# Designing an antibody Fv against a Cryptosporidium glutaredoxin domain-containing protein

Target sequence: MNSIKLLVESFISSGDICVISKSYCPYCIKAINSLKSAGYSPLVMQIDGRVDTKEIQDYCRELTGSGTVPRVFVKGRFIGGCDDTLKLLEDGSLSSFVETI

Starting Fv (chains numbered sequentially; H: marks heavy, L: light, and unprefixed residues are the target's): VH: EVQLQESGPSLVKPSQTLSLTCSVTGDSVSSKLWSWIRKFPGNKLEYMGYILLSGGAVYHPSLKSRISITRDTSKNQYYLQLNSVTTEDTATYYCASWTLVVWGAGTTVTVSS VL: DIVLTQSPATLSVTPGDSVSLSCRASQSVVKALHWYQQKSHESPRLLIKYASKSVSGIPSRFSGSGSGTDFTLSINSVETEDFGMYFCQQTKNVIPTFGGGTKLEIK

Predicted starting complex, target first:
Amino acid sequence: MNSIKLLVESFISSGDICVISKSYCPYCIKAINSLKSAGYSPLVMQIDGRVDTKEIQDYCRELTGSGTVPRVFVKGRFIGGCDDTLKLLEDGSLSSFVETI
Amino acid sequence: EVQLQESGPSLVKPSQTLSLTCSVTGDSVSSKLWSWIRKFPGNKLEYMGYILLSGGAVYHPSLKSRISITRDTSKNQYYLQLNSVTTEDTATYYCASWTLVVWGAGTTVTVSS
Amino acid sequence: DIVLTQSPATLSVTPGDSVSLSCRASQSVVKALHWYQQKSHESPRLLIKYASKSVSGIPSRFSGSGSGTDFTLSINSVETEDFGMYFCQQTKNVIPTFGGGTKLEIK
């Protein structure tokens, strides 16, 4: 079993909302701040500056179809990047995903 | 009330492309995440993939090389395309909401010469 | 991938019996395990979410238990409309997987 797979899967199952992020990425900052402003407490894994950043992004590509950041998960399930998250927040849909799942 | 209805061919020849449509009523196709699931003969269920609000899609690893899930907001539909089918793709295909609470009635597709 | 193994494959009962259906996961899914019913010529119907949480509109005779790798769906006093297929499903992975199903049939 791949140690990167264990790392990522353990993280994305660790809270209601989990974000794989790079600390300098404007889309990551926007998604995280928008989630916080809406009253959520996302858990964040900052992957920049790690030795294994590329391997994490490669696994995210396998898992979600893209290695870009942010990667946003609700109760272990992938809901999208920044644009996807903002649309769910904009129409109020995200709360039903957290509560229903 | 959200309703989903599958449509498409019931018979497809090996090596061809299977194309299915899910028509969505009672909600916008672009406002939710939507799934395709199939049930094989012998009652095995496989989650094939889903479409994101952005229009990107997430696929089962075994299908990635030959599957496409897309949508058309103007028709309020989303689609399954499965390339290079074999008899092992014979199944009942369902569209469903991402939460798997709302399902279509299913459409049976046979892959045969 | 997380494999879900359901047992028994077929369970024959008389209406009024109480039964338990088993789902075993190849690795821990914590509580991310859900149960579906599928009757002939119908689409699947969610019965229990997150191992033991009730779903609106589902009769109280359906209940679920378990955590980690071992999960049980219980039906207290089976009714004639309960016959059909029962599937477990895990959502710990981004792409969910289903168990092979248990057929509940009349004895």
């Amino acid at each position: 079993m791949n140690s990167i797979k264990l790392l990522v899967e353990s993280f994305i199952s660790s809270g209601d909302i989990c974000v794989i992020s790079k600390s300098y990425c404007p889309y990551c900052i926007k998604a995280i701040n928008s989630l916080k402003s809406a009253g959520y407490s996302p858990l964040v894994m900052q992957i920049d500056g790690r030795v294994d950043t590329k391997e994490i992004q490669d696994y995210c590509r396998e898992l979600t179809g893209s290695g870009t950041v942010p990667r946003v998960f609700v109760k272990g399930r992938f809901i999208g990047g920044c644009d996807d998250t903002l649309k769910l927040l904009e129409d109020g849909s995200l709360s039903s995903f957290v509560e229903t799942i | 009330e959200v309703q989903l209805q599958e449509s498409g061919p019931s018979l497809v020849k090996p090596s061809q492309t299977l194309s299915l449509t899910c028509s969505v009523t009672g909600d916008s196709v672009s406002s939710k995440l939507w799934s395709w699931i199939r049930k094989f003969p012998g009652n095995k269920l496989e989650y094939m993939g889903y479409i994101l609000l952005s229009g990107g899609a997430v696929y089962h690893p075994s299908l990635k090389s030959r599957i496409s899930i897309t949508r058309d907001t103007s028709k309020n539909q989303y689609y399954l395309q499965l390339n290079s089918v074999t008899t092992e793709d014979t199944a009942t295909y369902y569209c469903a909401s991402w939460t798997l609470v709302v399902w279509g009635a299913g459409t049976t597709v046979t892959v045969s010469s | 991938d997380i494999v879900l193994t359901q047992s028994p494959a077929t369970l024959s009962v008389t209406p009024g019996d109480s039964v338990s259906l088993s789902c075993r996961a190849s690795q821990s899914v914590v509580k991310a395990l859900h149960w579906y019913q599928q009757k002939s010529h119908e689409s699947p119907r969610l019965l229990i979410k997150y191992a033991s949480k009730s779903v609106s509109g589902i009769p109280s005779r359906f209940s679920g238990s378990g955590s980690g790798t071992d999960f049980t769906l219980s039906i207290n006093s089976v009714e004639t409309e309960d016959f059909g297929m029962y599937f477990c499903q895990q959502t710990k992975n981004v792409i969910p997987t289903f168990g092979g199903g248990t057929k509940l049939e009349i004895k």

All structures and binding effects here, however plausible, are computed rather than measured.

## Step 1: H:V58I

H:Val58, in CDR-H2, packs against the target's Phe78. Carrying H:V58I, the binder is predicted to bind worse than the starting design, which remains the incumbent, the best so far. Isoleucine keeps Phe78 and reaches Thr64, and contacts form elsewhere with Arg77, Phe78 and Ser93. These gains leave the decline unexplained.

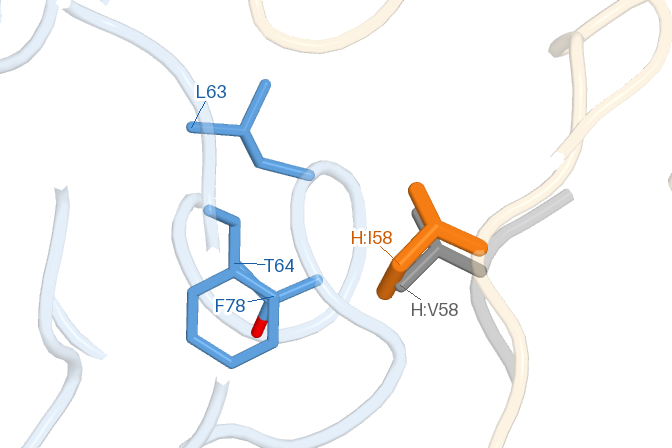
H:V58I with Leu63, Thr64 and Phe78, showing the old side chain in gray, the new in orange and target residues in blue. These views use one predicted model apiece and draw its polar contacts as dashes; only those that persist from model to model count as bonds in the text.

## Step 2: H:Y50F/L:N93I

H:Tyr50, in CDR-H2, hydrogen-bonds to the backbone of Phe78, while L:Asn93, in CDR-L3, grazes Glu9 and Gly76. The variant's predicted grip is far looser, and the incumbent stays. No reliable bound structure emerges. Removing the tyrosine hydroxyl is a plausible cause, but the two substitutions cannot be separated.

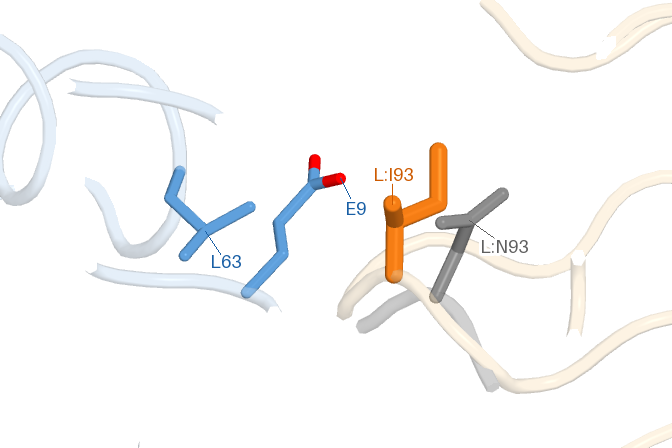
L:N93I with the target's Glu9 and Leu63.

## Step 3: H:L53G/L:V94L

H:Leu53, in CDR-H2, rests on the helix residues Lys87 and Leu88, and its backbone bonds to Asp84. L:Val94, in CDR-L3, nestles against Leu63, Phe73 and Phe78. The pair is predicted to leave a much poorer binder and is dropped. Glycine only brushes Asp84 and Lys87, and the new leucine trades Phe73 for Arg77. Either loss of packing could outweigh the gains nearby, including a salt bridge from H:Lys32 to Asp91.

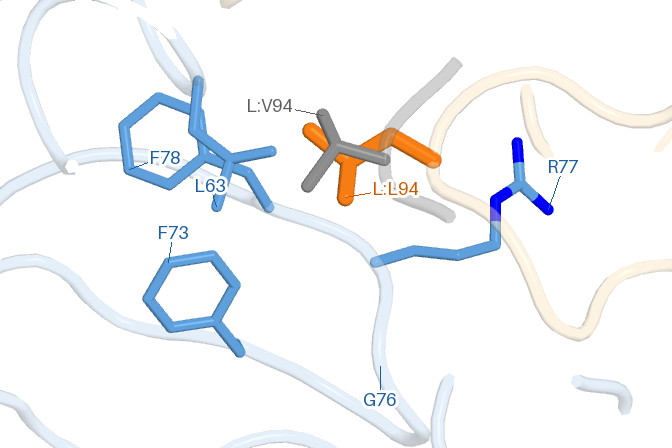
L:V94L with the target's Leu63, Phe73, Gly76, Arg77 and Phe78.

## Step 4: H:L33I

H:Leu33, in CDR-H1, lies against Phe97. With H:L33I, the binder is expected to bind much like the incumbent, so leucine stays. Isoleucine retains Phe97 and adds Ile79, suggesting that this nonpolar patch accepts either shape.

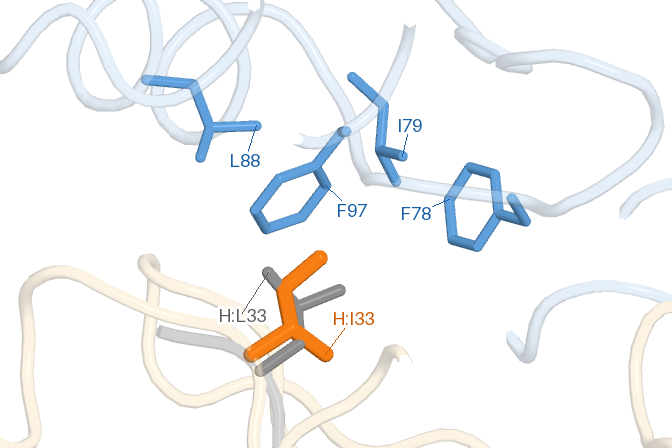
H:L33I with the target's Phe78, Ile79, Leu88 and Phe97.

## Step 5: L:T91L

L:Thr91, in CDR-L3, makes only glancing contact with Lys75 and Arg77. The modelled grip is about the same as before, and the incumbent stands. Leucine is just as remote from both, which probably explains the indifference.

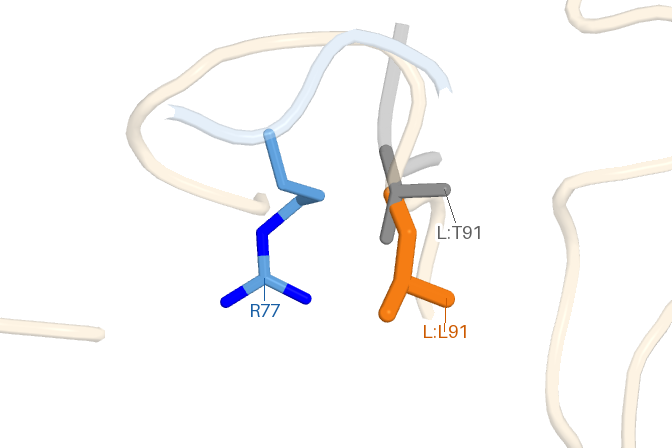
L:T91L with the target's Arg77.

## Step 6: H:S54R

H:Ser54, in CDR-H2, hydrogen-bonds to Asp84 through both backbone and side chain. Against the incumbent, H:S54R is predicted to make a far poorer binder and is discarded. Arginine keeps the backbone bond and lies on Asp83 and Asp84 without forming a salt bridge, while H:Leu52 loses Gly80. It may disturb the loop's seating without gaining a charge partner.

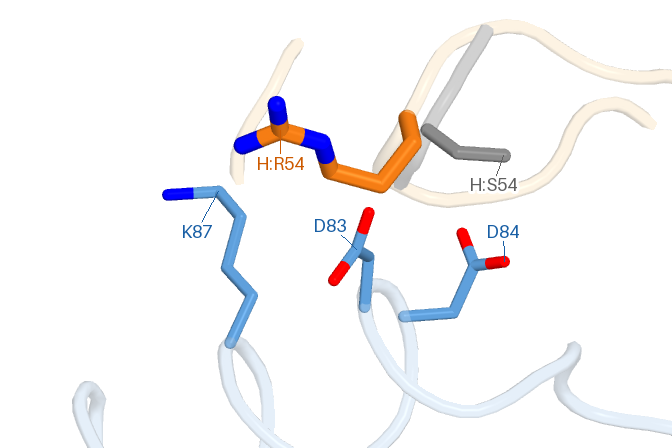
H:S54R with the target's Asp83, Asp84 and Lys87.

## Step 7: H:S54Y

The same serine, bonded to Asp84, now becomes aromatic. Carrying H:S54Y, the binder is predicted to bind about as well as the incumbent, which is retained. Tyrosine keeps the backbone bond and spreads over Asp83, Asp84 and Lys87, while H:Tyr47 gains a bond to Arg77. Neither bulk nor loss of serine's side-chain bond therefore seems enough to explain the arginine result.

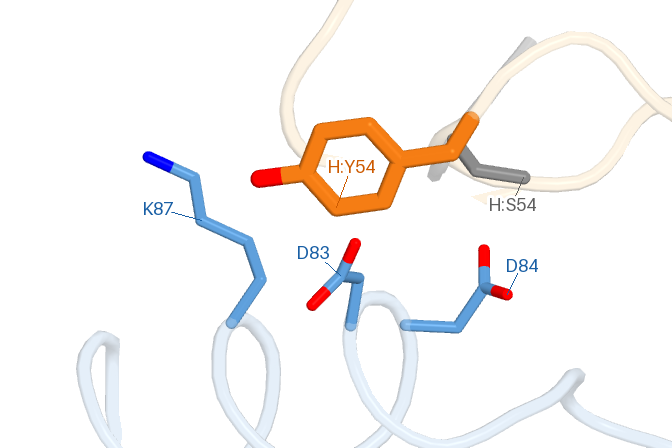
H:S54Y with the target's Asp83, Asp84 and Lys87.

## Step 8: H:L52F

H:Leu52, in CDR-H2, lies along the strand residues Phe78, Ile79 and Gly80. The variant's computed grip is looser, so leucine remains. Phenylalanine loses Ile79, although contacts with Asp84 and Ser93 appear elsewhere. A flat ring may follow this strand less closely than a branched chain.

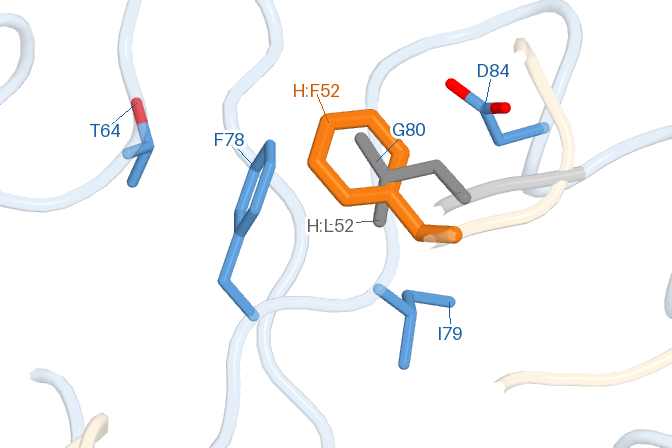
H:L52F with the target's Thr64, Phe78, Ile79, Gly80 and Asp84.

## Step 9: L:K92V

L:Lys92, in CDR-L3, skims Ser13 and Gly76. L:K92V is predicted to leave a poorer binder than the incumbent and is set aside. Valine only brushes Gly76, and H:Tyr47 picks up Arg77. Reaching Ser13 may require a long, polar side chain, though the lost contact was faint.

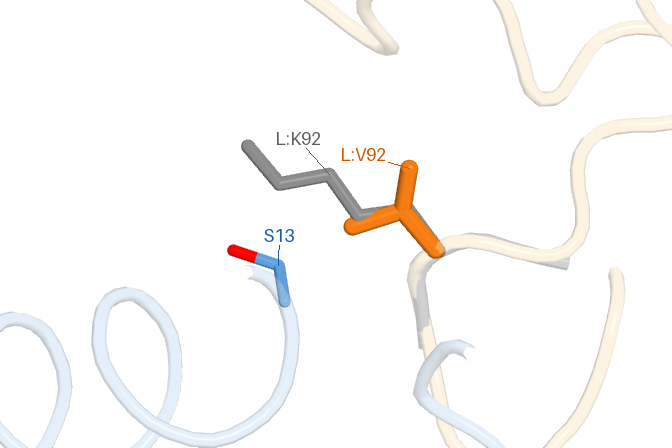
L:K92V with the target's Ser13.

## Step 10: L:P96S

L:Pro96, in CDR-L3, lightly touches Arg77. With serine here, predicted binding resembles the incumbent's, and proline stays. Serine makes no lasting target contact, so the proline's touch apparently contributes little in this design.

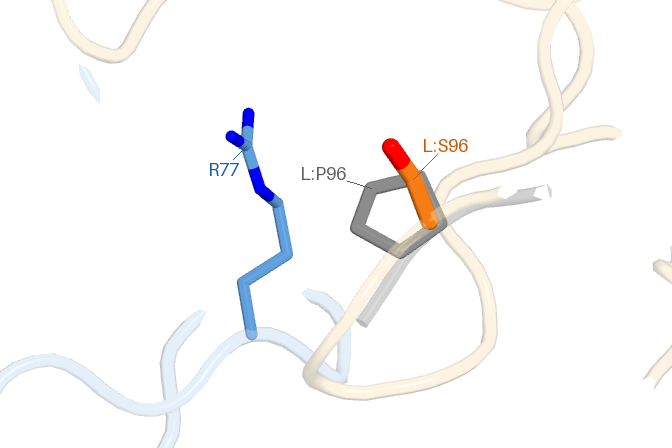
L:P96S with the target's Arg77.

## Step 11: L:V94E

This substitution puts a charge where L:Val94 meets Leu63, Phe73 and Phe78. The predicted grip is far looser than before, and the incumbent holds. The complex cannot be modelled with confidence. Burying a carboxylate among nonpolar residues would strip its water without supplying a partner, the likely penalty.

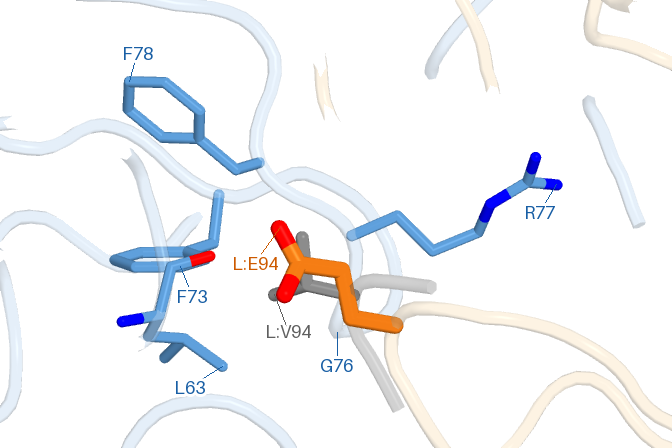
L:V94E with the target's Leu63, Phe73, Gly76, Arg77 and Phe78.

## Step 12: H:Y50W

H:Tyr50, bonded to the Phe78 backbone, is now replaced on its own. Against the incumbent, H:Y50W is predicted to give a much poorer binder and is rejected. No dependable binding arrangement is found. Both tryptophan and the earlier phenylalanine lack the hydroxyl, which suggests that it matters, although tryptophan's size could also interfere.

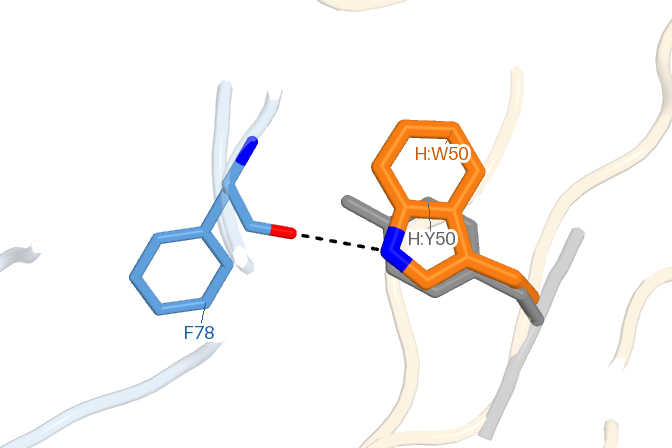
H:Y50W with the target's Phe78.

## Step 13: L:T91S/L:N93R

Both residues sit at the fringe, L:Thr91 near Lys75 and Arg77, and L:Asn93 near Glu9 and Gly76. Carrying both substitutions, the binder is predicted to bind better and becomes the incumbent. Serine remains peripheral, while arginine forms a salt bridge with Glu9 and a bond from its own backbone to Arg77. These contacts could explain the gain, but neither substitution is tested alone.

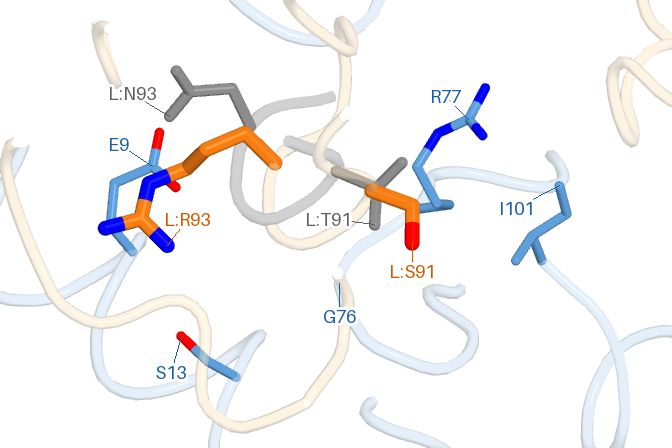
L:T91S/L:N93R with the target's Glu9, Ser13, Gly76, Arg77 and Ile101.

## Step 14: L:K92R

In the new incumbent, L:Lys92 packs against Ser13. The L:K92R variant's modelled grip is tighter, and it is carried forward. Arginine packs on the same residue, so the contacts do not explain the gain. Together with the valine result, it suggests a preference for a long, basic side chain.

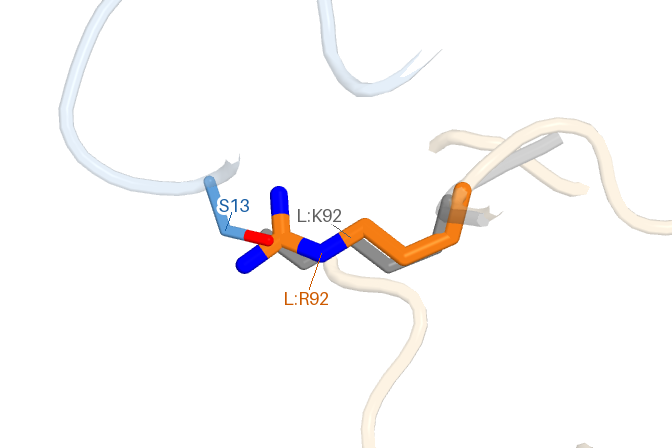
L:K92R with the target's Ser13.

## Step 15: H:W98F

H:Trp98, in CDR-H3, presses against Arg77, Ile79 and Phe97. H:W98F is predicted to make a better binder and takes over as incumbent. Phenylalanine keeps those partners, and Arg77 gains a hydrogen bond from H:Tyr47 while losing the one from the L:Arg93 backbone. The smaller ring may fit more comfortably. The H:Tyr47 bond is an unlikely sole cause, since it also appears in poorer variants.

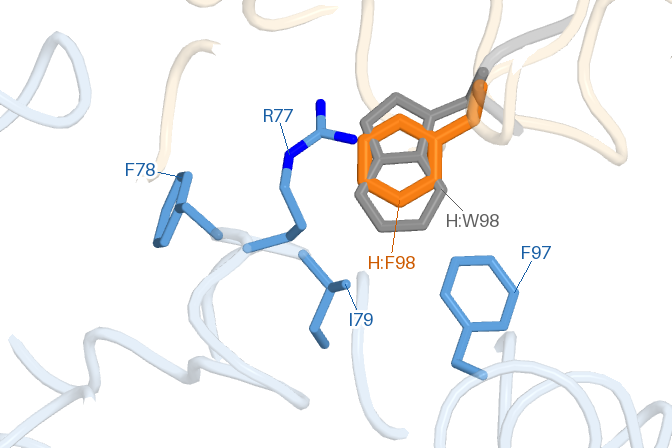
H:W98F with the target's Arg77, Phe78, Ile79 and Phe97.

## Step 16: L:R93Q

L:Arg93 holds the salt bridge to Glu9. Carrying L:R93Q, the binder is expected to bind much like the incumbent, so arginine stays. Glutamine only grazes Glu9, Gly76 and Arg77, while L:Lys53 gains contact with Ile101. The salt bridge thus seems dispensable here, which cautions against crediting it for step 13.

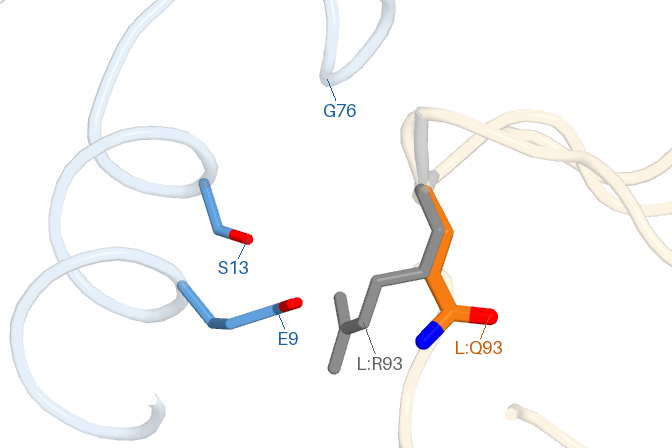
L:R93Q with the target's Glu9, Ser13 and Gly76.

## Step 17: H:L33N

H:Leu33, packed on Phe97, is exchanged for a polar residue of similar size. The predicted grip is looser, and the incumbent is kept. Asparagine hardly reaches Ile79 or Phe97, and H:Leu53 loses its backbone bond to Asp84. Since isoleucine is tolerated, nonpolar character probably matters more than exact shape.

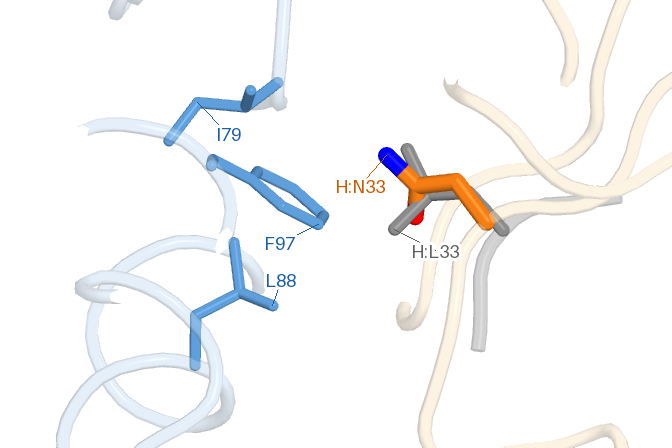
H:L33N with the target's Ile79, Leu88 and Phe97.

## The final design

The best design carries H:W98F/L:T91S/L:K92R/L:N93R and is predicted to bind far better than the start. In its confidently modelled interface, L:Arg92 hydrogen-bonds to Ser13, L:Pro96 packs on Arg77, and the L:Val94 backbone bonds to Gly76 and Arg77.

Final sequence: VH: EVQLQESGPSLVKPSQTLSLTCSVTGDSVSSKLWSWIRKFPGNKLEYMGYILLSGGAVYHPSLKSRISITRDTSKNQYYLQLNSVTTEDTATYYCASFTLVVWGAGTTVTVSS VL: DIVLTQSPATLSVTPGDSVSLSCRASQSVVKALHWYQQKSHESPRLLIKYASKSVSGIPSRFSGSGSGTDFTLSINSVETEDFGMYFCQQSRRVIPTFGGGTKLEIK

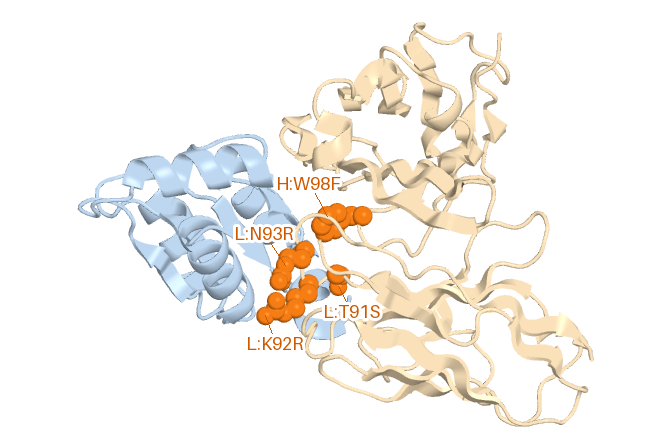
The whole final complex, with the target pale blue, the binder pale orange and side chains that differ from the start as orange spheres.

## What this target wants

The predictions favor nonpolar packing on and around the target's Arg77–Gly80 strand. They prefer valine at H:58 and L:94 around Phe78, leucine at H:52 along the strand, phenylalanine at H:98 over Ile79 and Phe97, and leucine or isoleucine at H:33. H:Tyr50 appears to supply a key bond to the Phe78 backbone.

At the edges, they favor arginine at L:92, facing Ser13, and accept arginine or glutamine at L:93, facing Glu9. H:54 takes serine or tyrosine beside Asp84. H:Leu53 seems worth keeping against Lys87 and Leu88, although it is never changed alone. L:91 and L:96 look permissive.

The predictions disfavor glutamate at L:94, asparagine at H:33, arginine at H:54, valine at L:92 and larger side chains at H:50, H:52 and H:58. Added contacts alone do not ensure better predicted binding.